# Mutating a minibinder against a DUF2505 protein

The target, a DUF2505 domain-containing protein from Nocardioidaceae: MSRRIKHELTYDAPLAAVAAMLGDPAFREEVCERQHVLRQTVSVTPAGAGKEVVVDQVQAATGIPSFAKKFVGDEINIVQKEIWTDAERGDIYVTIPGKPGDMKGTVRLEESGGRTTETVSLEIKVGIPLVGGKIEGLIGDLLLKALQRENEVGRDYLSR

The starting minibinder, 80 residues in four helices: DFEEMEELLKDLIKLIRREGNDPLARLFEKLLRALENGGPDDELEEIYDEIKEEAKKTGSKDFADLEFVFAVVVLAQNRR

Structure prediction before any mutation:
């Protein structure tokens, strides 16, 4: 069983400007900062007509009882890798290093009327019987909220 | 949120029992009872160590699954 999410991020900017923003490490760092991560490392590497983007972030394990910190630790690492074959299309992979779960999908940019839509489609598969569906649902909600926040940051970035 | 962790833990206990690992299932039940009763942190940490050691002895991935489930719940609670 798996869960799919699809979300459109919209920008009042041409595709070339949005693509440049997505390849700007400063933008990726701003997204992490707006989400209040403890620290992040962003890597953008040209690859043919496209690029490879890696966002390695660390979030605090806050608001939990001290005993749960033994199971979770003080920090949770999340890594997002994007492999863009060109300026318009890429594959996305999201992991929690060392943990089960398979979060992958696609991203696509489309321009119409001087405006650009970024469509992210992700499939979430957790291979734990009985609990996998509940966990997939929680992850899906987290990913949707993160994408909504990224859209806000991107609109602000492009308005400067 | 203890309530969501407790619900997920109950489902994990069912899974472990279906796998036939009764010693590990009993340790997960011990953890669940401690969570429900608000047991002290040092008791809960001792149960954590027992689960880790038992899962290692039996080659079970249920300890790693528990850690992952709790991590996702924590991330969901961090709503930022």

The site is largely hydrophobic. On one side, target Phe67, Lys70 and Phe71 meet binder helices 2 to 4. On the other, the target loop and helix running from Ile128 to Leu142 meet binder helices 1 and 4. Helix 4 also reaches target Ile76, Lys99 and Pro100.

The structures and the direction of each binding change are computed predictions, unconfirmed by measurement.

## Design 1

Mutating binder Asp11 to Glu and Val69 to Leu is computed to be strongly unfavorable. Glu11 keeps the charge but loses the salt bridge to target Lys134, while Leu69 shifts from target Ile135 to Ile128. Helix 1 also loses packing against target Val131. The starting design remains the current lead.

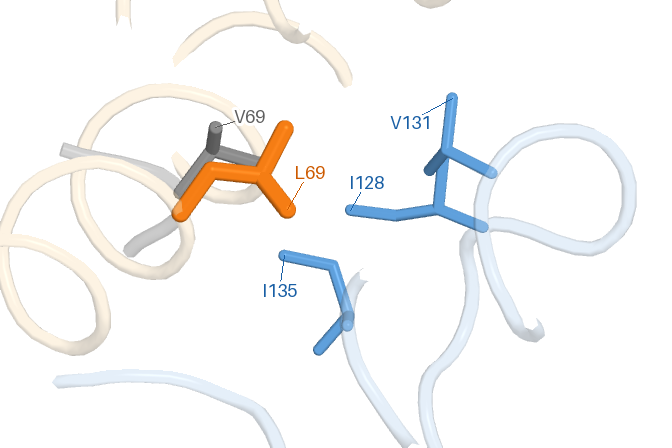
Val69 to Leu near target Ile128, Val131 and Ile135, with the old side chain gray, the new orange and target residues blue. These views use one predicted model apiece and draw its polar contacts as dashes; the description keeps to bonds found in a majority of the models.

## Design 2

Leu31 to Phe, Lys61 to Arg and Phe68 to Met are together computed to be unfavorable. Phe31 adds target Phe67, and Arg61 hydrogen-bonds to the target Gly127 backbone. Met68, however, gives up target Val126, Ile128 and Ile135 while gaining Ile96, which may outweigh those additions.

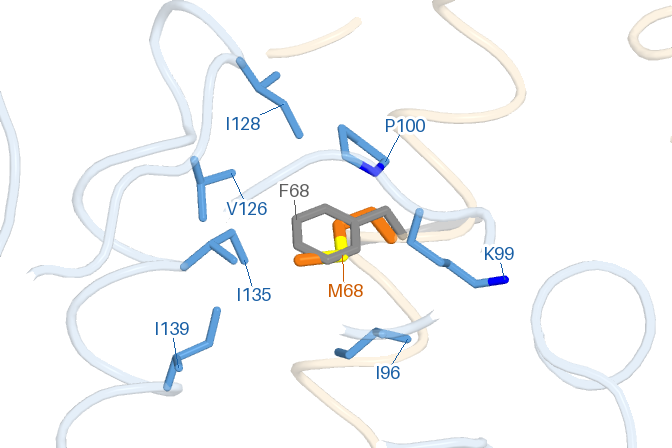
Phe68 to Met among target Ile96, Val126, Ile128 and Ile135.

## Design 3

Phe2 to Trp with Leu75 to Met is computed to be favorable, and both enter the current lead. Trp2 stays against target Pro65 and Phe67, perhaps covering them better with its larger ring. Met75 keeps target Ile76 and Leu142 but drops Ile78. Either mutation could be responsible.

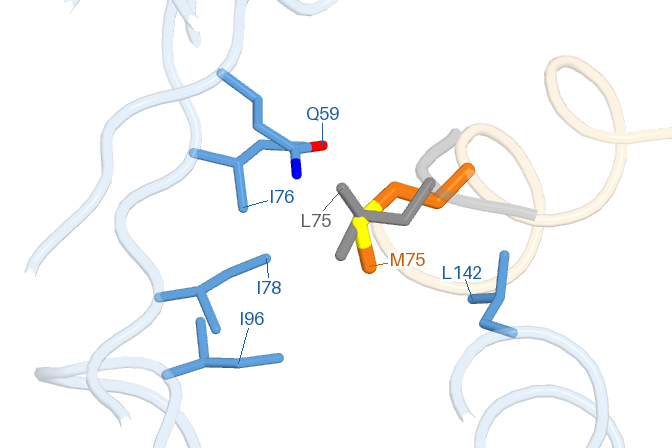
Leu75 to Met near target Ile76, Ile78 and Leu142.

## Design 4

Leu8 to Ala with Glu45 to Gln is computed to be strongly unfavorable, and the binder cannot be placed reliably. In the current lead, Leu8 lies against target Val131, Lys134 and Ile135, while Glu45 hydrogen-bonds to target Ser66. Alanine would probably leave that first patch underfilled.

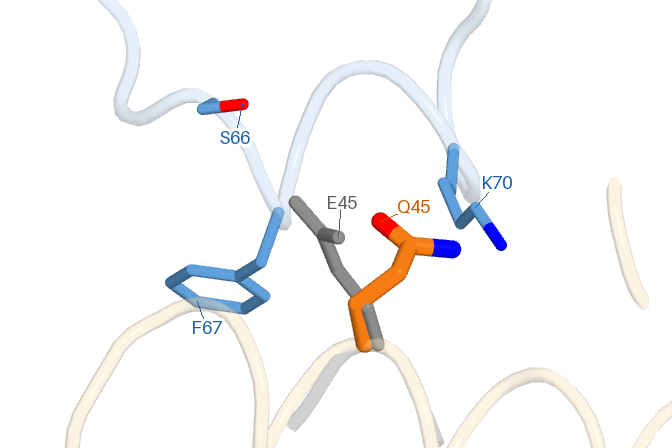
Glu45 to Gln, laid onto the earlier pose, near target Ser66, Phe67 and Lys70.

## Design 5

Combining Tyr48 to Phe with Glu67 to Leu is computed to be strongly unfavorable, leaving the binding geometry uncertain. Both original residues touch target Phe71. Tyr48 also hydrogen-bonds to the target Lys70 backbone, so removing its hydroxyl is one plausible cost.

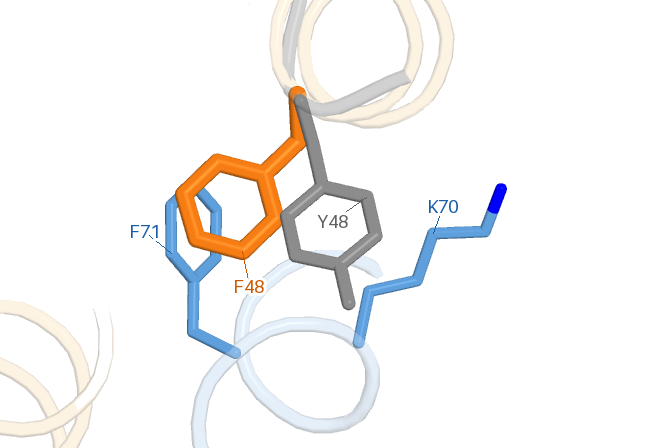
Tyr48 to Phe, laid onto the earlier pose, beside target Lys70 and Phe71.

## Design 6

Leu8 to Glu and Asp65 to Phe are computed to be strongly unfavorable, with no dependable complex. Glutamate would bring charge against hydrophobic target Val131 and Ile135, and phenylalanine might crowd target Ile128, where the small aspartate rests.

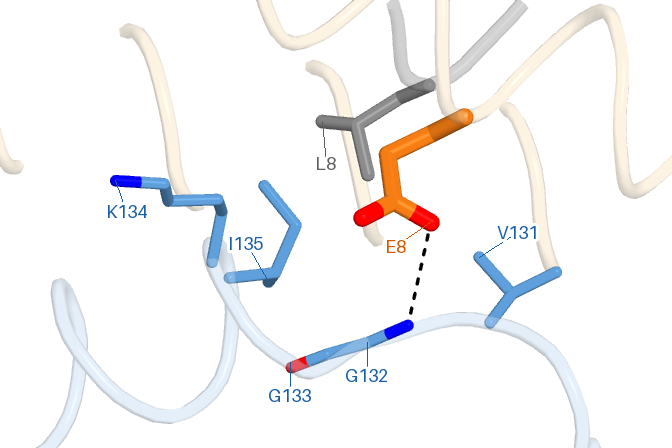
Leu8 to Glu near target Val131, Lys134 and Ile135.

## Design 7

Phe70 to Met with Arg79 to Asn is computed to be roughly neutral, so the current lead stands. Asn79 replaces a like-charge approach to target Arg149 with a hydrogen bond, but loses the bond to target Gln59. Met70 trades target Phe67 for Val72. Gains and losses may cancel.

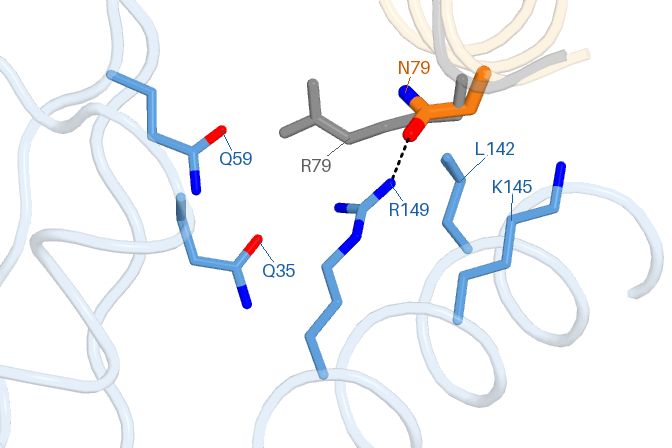
Arg79 to Asn near target Gln59, Lys145 and Arg149.

## Design 8

The combination of Tyr48 to Arg, Val69 to Ile and Arg80 to Gln is computed to be strongly unfavorable. The direct contacts hardly explain it: Arg48 retains tyrosine's partners, Ile69 adds target Ile128 and Val131, and position 80 loses only a glancing touch. Elsewhere, binder Asp41 and Glu45 come off target Phe67.

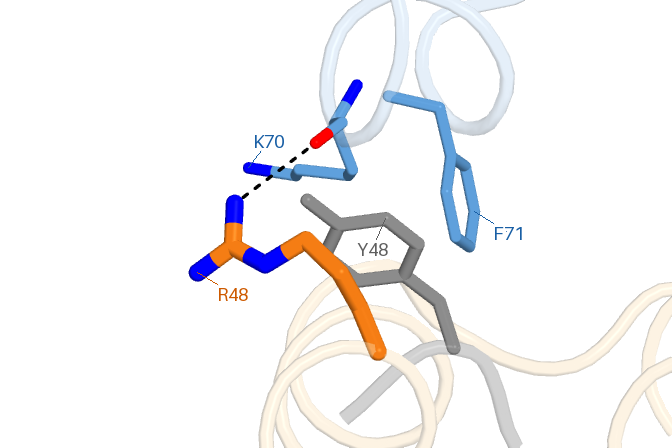
Tyr48 to Arg beside target Lys70 and Phe71.

## Design 9

Asp65 to Glu with Phe70 to Tyr is computed to be strongly unfavorable. Glu65 loses target Ile128, and Tyr70 leaves target Phe67 and Phe71, merely grazing Lys99, Pro100 and Ile128. A hydroxyl may be hard to accommodate in that aromatic cluster.

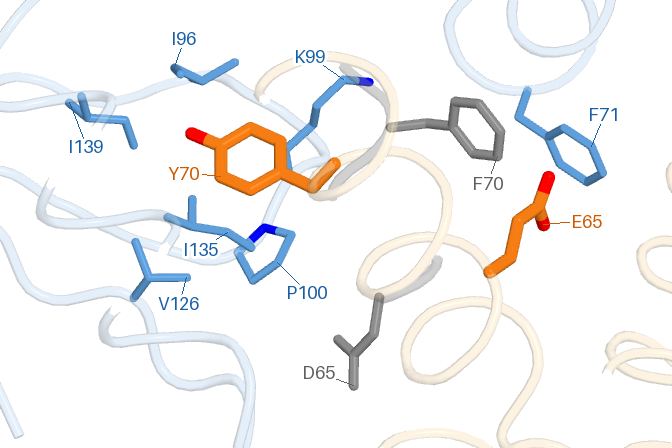
Phe70 to Tyr and Asp65 to Glu, with target Phe71, Lys99 and Pro100.

## Design 10

Changing Asp11 to Phe and Phe68 to Tyr is computed to be strongly unfavorable, and no trustworthy arrangement emerges. In the current lead, Asp11 touches target Leu130 and Val131, while Phe68 sits among target Lys99, Pro100, Val126 and Ile135. That mostly nonpolar pocket may offer a hydroxyl no partner.

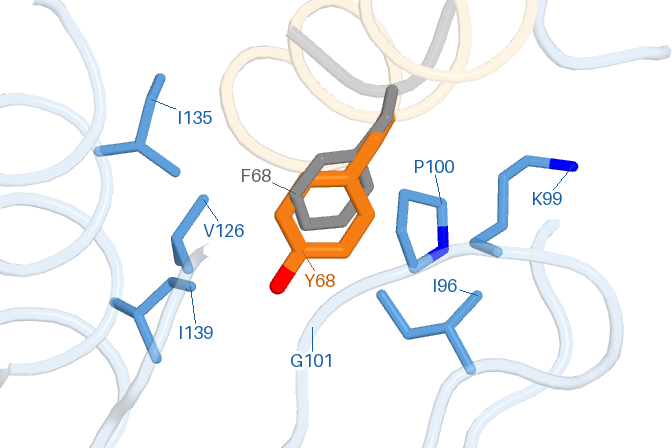
Phe68 to Tyr among target Lys99, Pro100, Val126 and Ile135.

## Design 11

Leu8 to Phe with Leu44 to Ala is computed to be strongly unfavorable, leaving the binder's placement unresolved. The ring may fit target Val131, Lys134 and Ile135 less well than leucine, while alanine probably falls short of target Phe67, which Leu44 reaches.

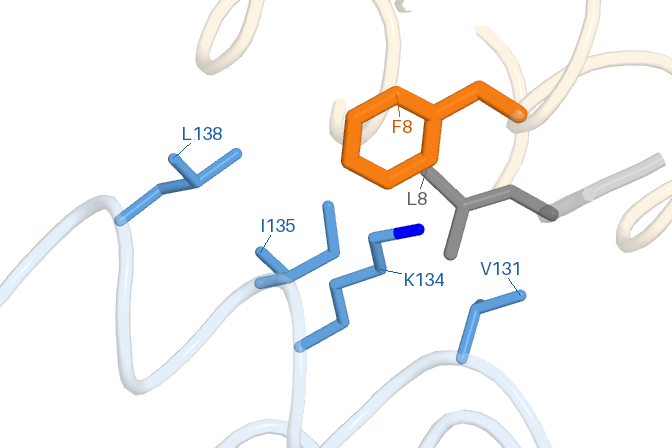
Leu8 to Phe near target Val131, Lys134, Ile135 and Leu138.

## Design 12

Glu45 to Ile and Arg79 to Asn are computed to be favorable, and the current lead takes both. Ile45 gives up the hydrogen bond to target Ser66 but presents a nonpolar surface to target Phe67 and Lys70. Asn79 again hydrogen-bonds to target Arg149, plausibly relieving repulsion. Its neutral showing alongside Met70 suggests that the accompanying mutation matters.

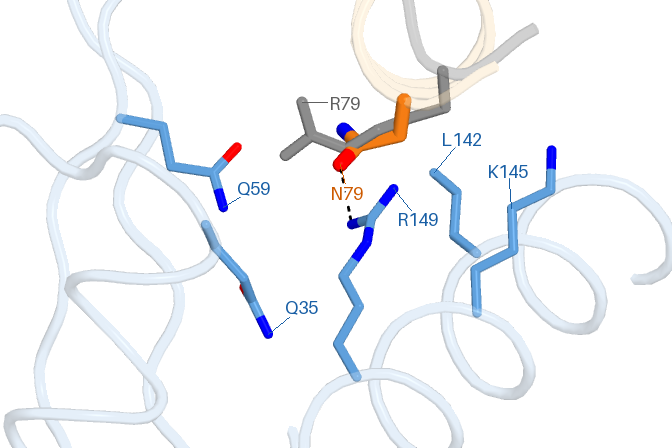
Arg79 to Asn beside target Leu142, Lys145 and Arg149.

## Design 13

Ile45 to Tyr with Tyr48 to Thr is computed to be strongly unfavorable. Tyr45 gains a hydrogen bond to the target Ser66 backbone, but the short Thr48 loses the one to the target Lys70 backbone. Binder Trp2 and Leu31 also lose target Phe67 and Phe71, respectively, suggesting a looser aromatic cluster.

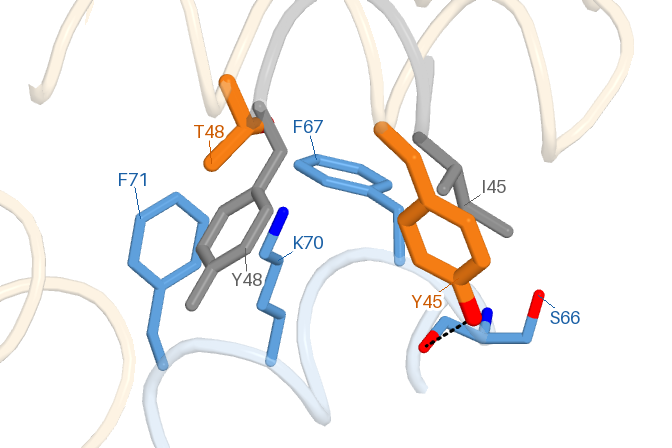
Ile45 to Tyr and Tyr48 to Thr near target Ser66, Phe67, Lys70 and Phe71.

## Design 14

Pairing Phe68 to Ile with Ala76 to Arg is computed to be strongly unfavorable and yields no reliable binding mode. Isoleucine may not replace a flat ring against target Pro100 and Val126. Arginine brings bulk and charge where alanine just brushes target Leu138 and Leu142.

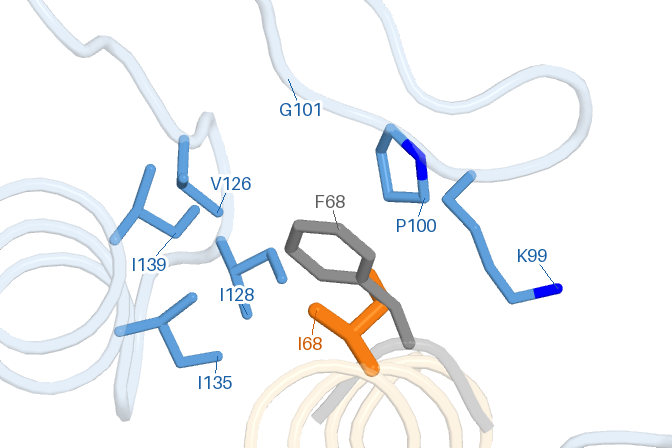
Phe68 to Ile among target Lys99, Pro100, Val126 and Ile135.

## Design 15

Glu4 to Thr, Leu12 to Ile and Val72 to Ile are together computed to be strongly unfavorable. Thr4 loses target Leu138, and Ile12 scarcely reaches target Val131, whereas Ile72 keeps valine's partners. The new beta-branched side chains may also suit helix 1 poorly.

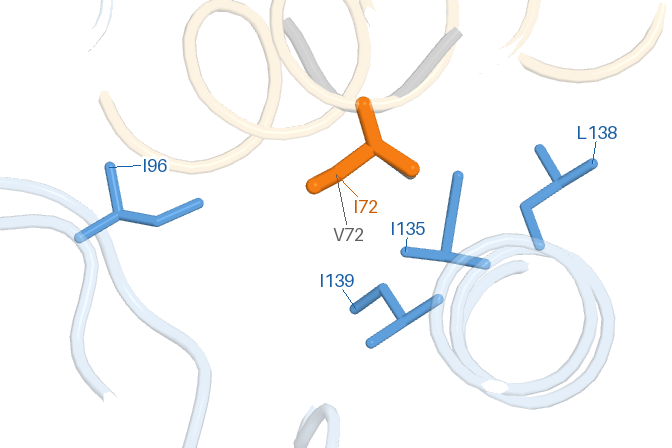
Val72 to Ile beside target Ile135, Leu138 and Ile139.

## Design 16

Leu15 to Ile with Glu67 to Arg is computed to be unfavorable. Ile15 keeps target Pro129 and adds Leu130, which binder Arg18 loses. Arg67 exchanges packing against target Phe71 for a hydrogen bond to its backbone. These swaps point to no clear cause.

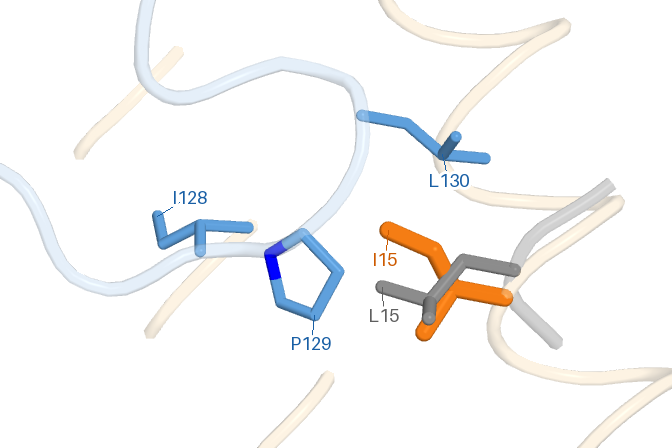
Leu15 to Ile near target Ile128, Pro129 and Leu130.

## Design 17

Mutating Asp41 to Glu and Tyr48 to Gln is computed to be strongly unfavorable. Glu41 trades hydrogen bonding with target Ser66 for a salt bridge to target Lys69, and Gln48 bonds extensively to the nearby target backbone. Helix 1 meanwhile loses contacts with target Lys134 and Leu138, so the new polar interactions may reflect a shifted binder.

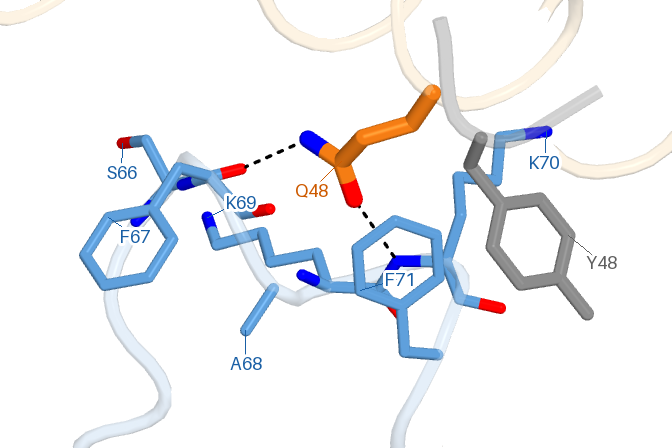
Tyr48 to Gln beside target Ser66 through Phe71.

## Design 18

Leu12 to Phe, Leu31 to Phe and Ala71 to Leu are computed to be favorable, and all join the current lead. Phe12 adds target Ile128 to Val131, and Phe31 spans target Phe67 and Phe71. Where alanine made only marginal contact, Leu71 reaches target Ile76, Ile96 and Lys99. Each may fill spare space, though their contributions cannot be separated.

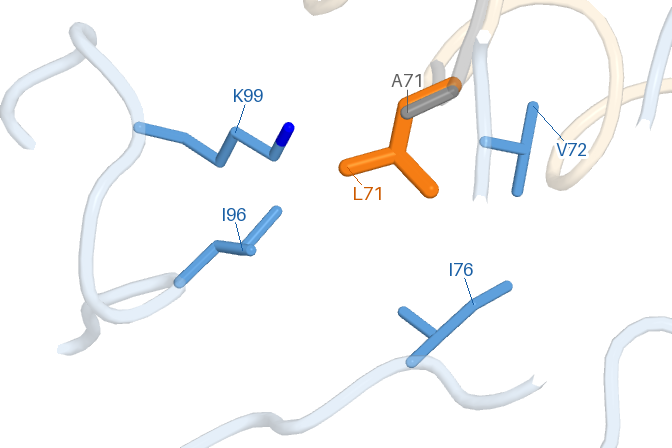
Ala71 to Leu among target Val72, Ile76, Ile96 and Lys99.

## Design 19

Leu8 to Phe with Val69 to Met is computed to be strongly unfavorable. Both keep their partners, and Phe8 adds target Leu138, so their contacts do not explain the result. Crowding around target Ile135 is possible, since binder Phe68 now touches it too and leaves target Gly101.

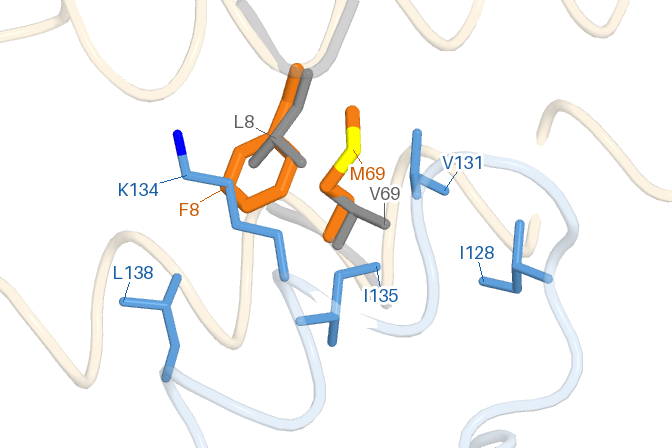
Leu8 to Phe and Val69 to Met near target Lys134, Ile135 and Leu138.

## What the predictions favor

Design 18 is the best overall: DWEEMEELLKDFIKLIRREGNDPLARLFEKFLRALENGGPDDELIEIYDEIKEEAKKTGSKDFADLEFVFLVVVMAQNNR

It carries Phe2 to Trp, Leu12 to Phe, Leu31 to Phe, Glu45 to Ile, Ala71 to Leu, Leu75 to Met and Arg79 to Asn. It is computed to be far more favorable than the start, with a confidently modelled interface.

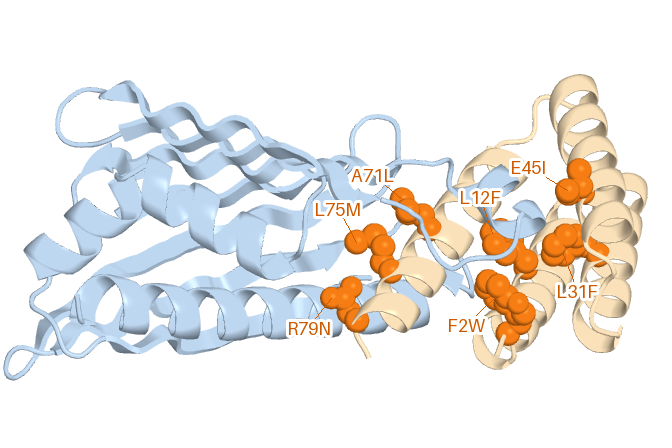
The final complex, with the target pale blue, the binder pale orange and side chains that differ from the start as orange spheres.

Because mutations always come in groups, preferences at single positions remain inferences. Around target Phe67 and Phe71, the predictions favor aromatic and aliphatic cover from binder Trp2, Phe31, Leu44, Ile45 and Phe70. Binder Tyr48 combines a ring with a hydrogen bond to the target backbone, and every design replacing it fares much worse.

Along target Ile128 to Leu142, they favor closely fitted hydrophobic residues: binder Leu8, Phe12, Val69, Val72 and Met75. Binder Phe68 and Leu71 extend that surface toward target Pro100 and Ile96. At the edges, short polar side chains suit the models, with binder Asp11, Asp41 and Asn79 meeting target Lys134, Ser66 and Arg149, respectively.

The predictions argue against resizing binder Leu8, enlarging Val69, replacing Phe68, or putting charges and hydroxyls into the nonpolar center. They favor added hydrophobic bulk where there is room for it and the existing packing largely survives.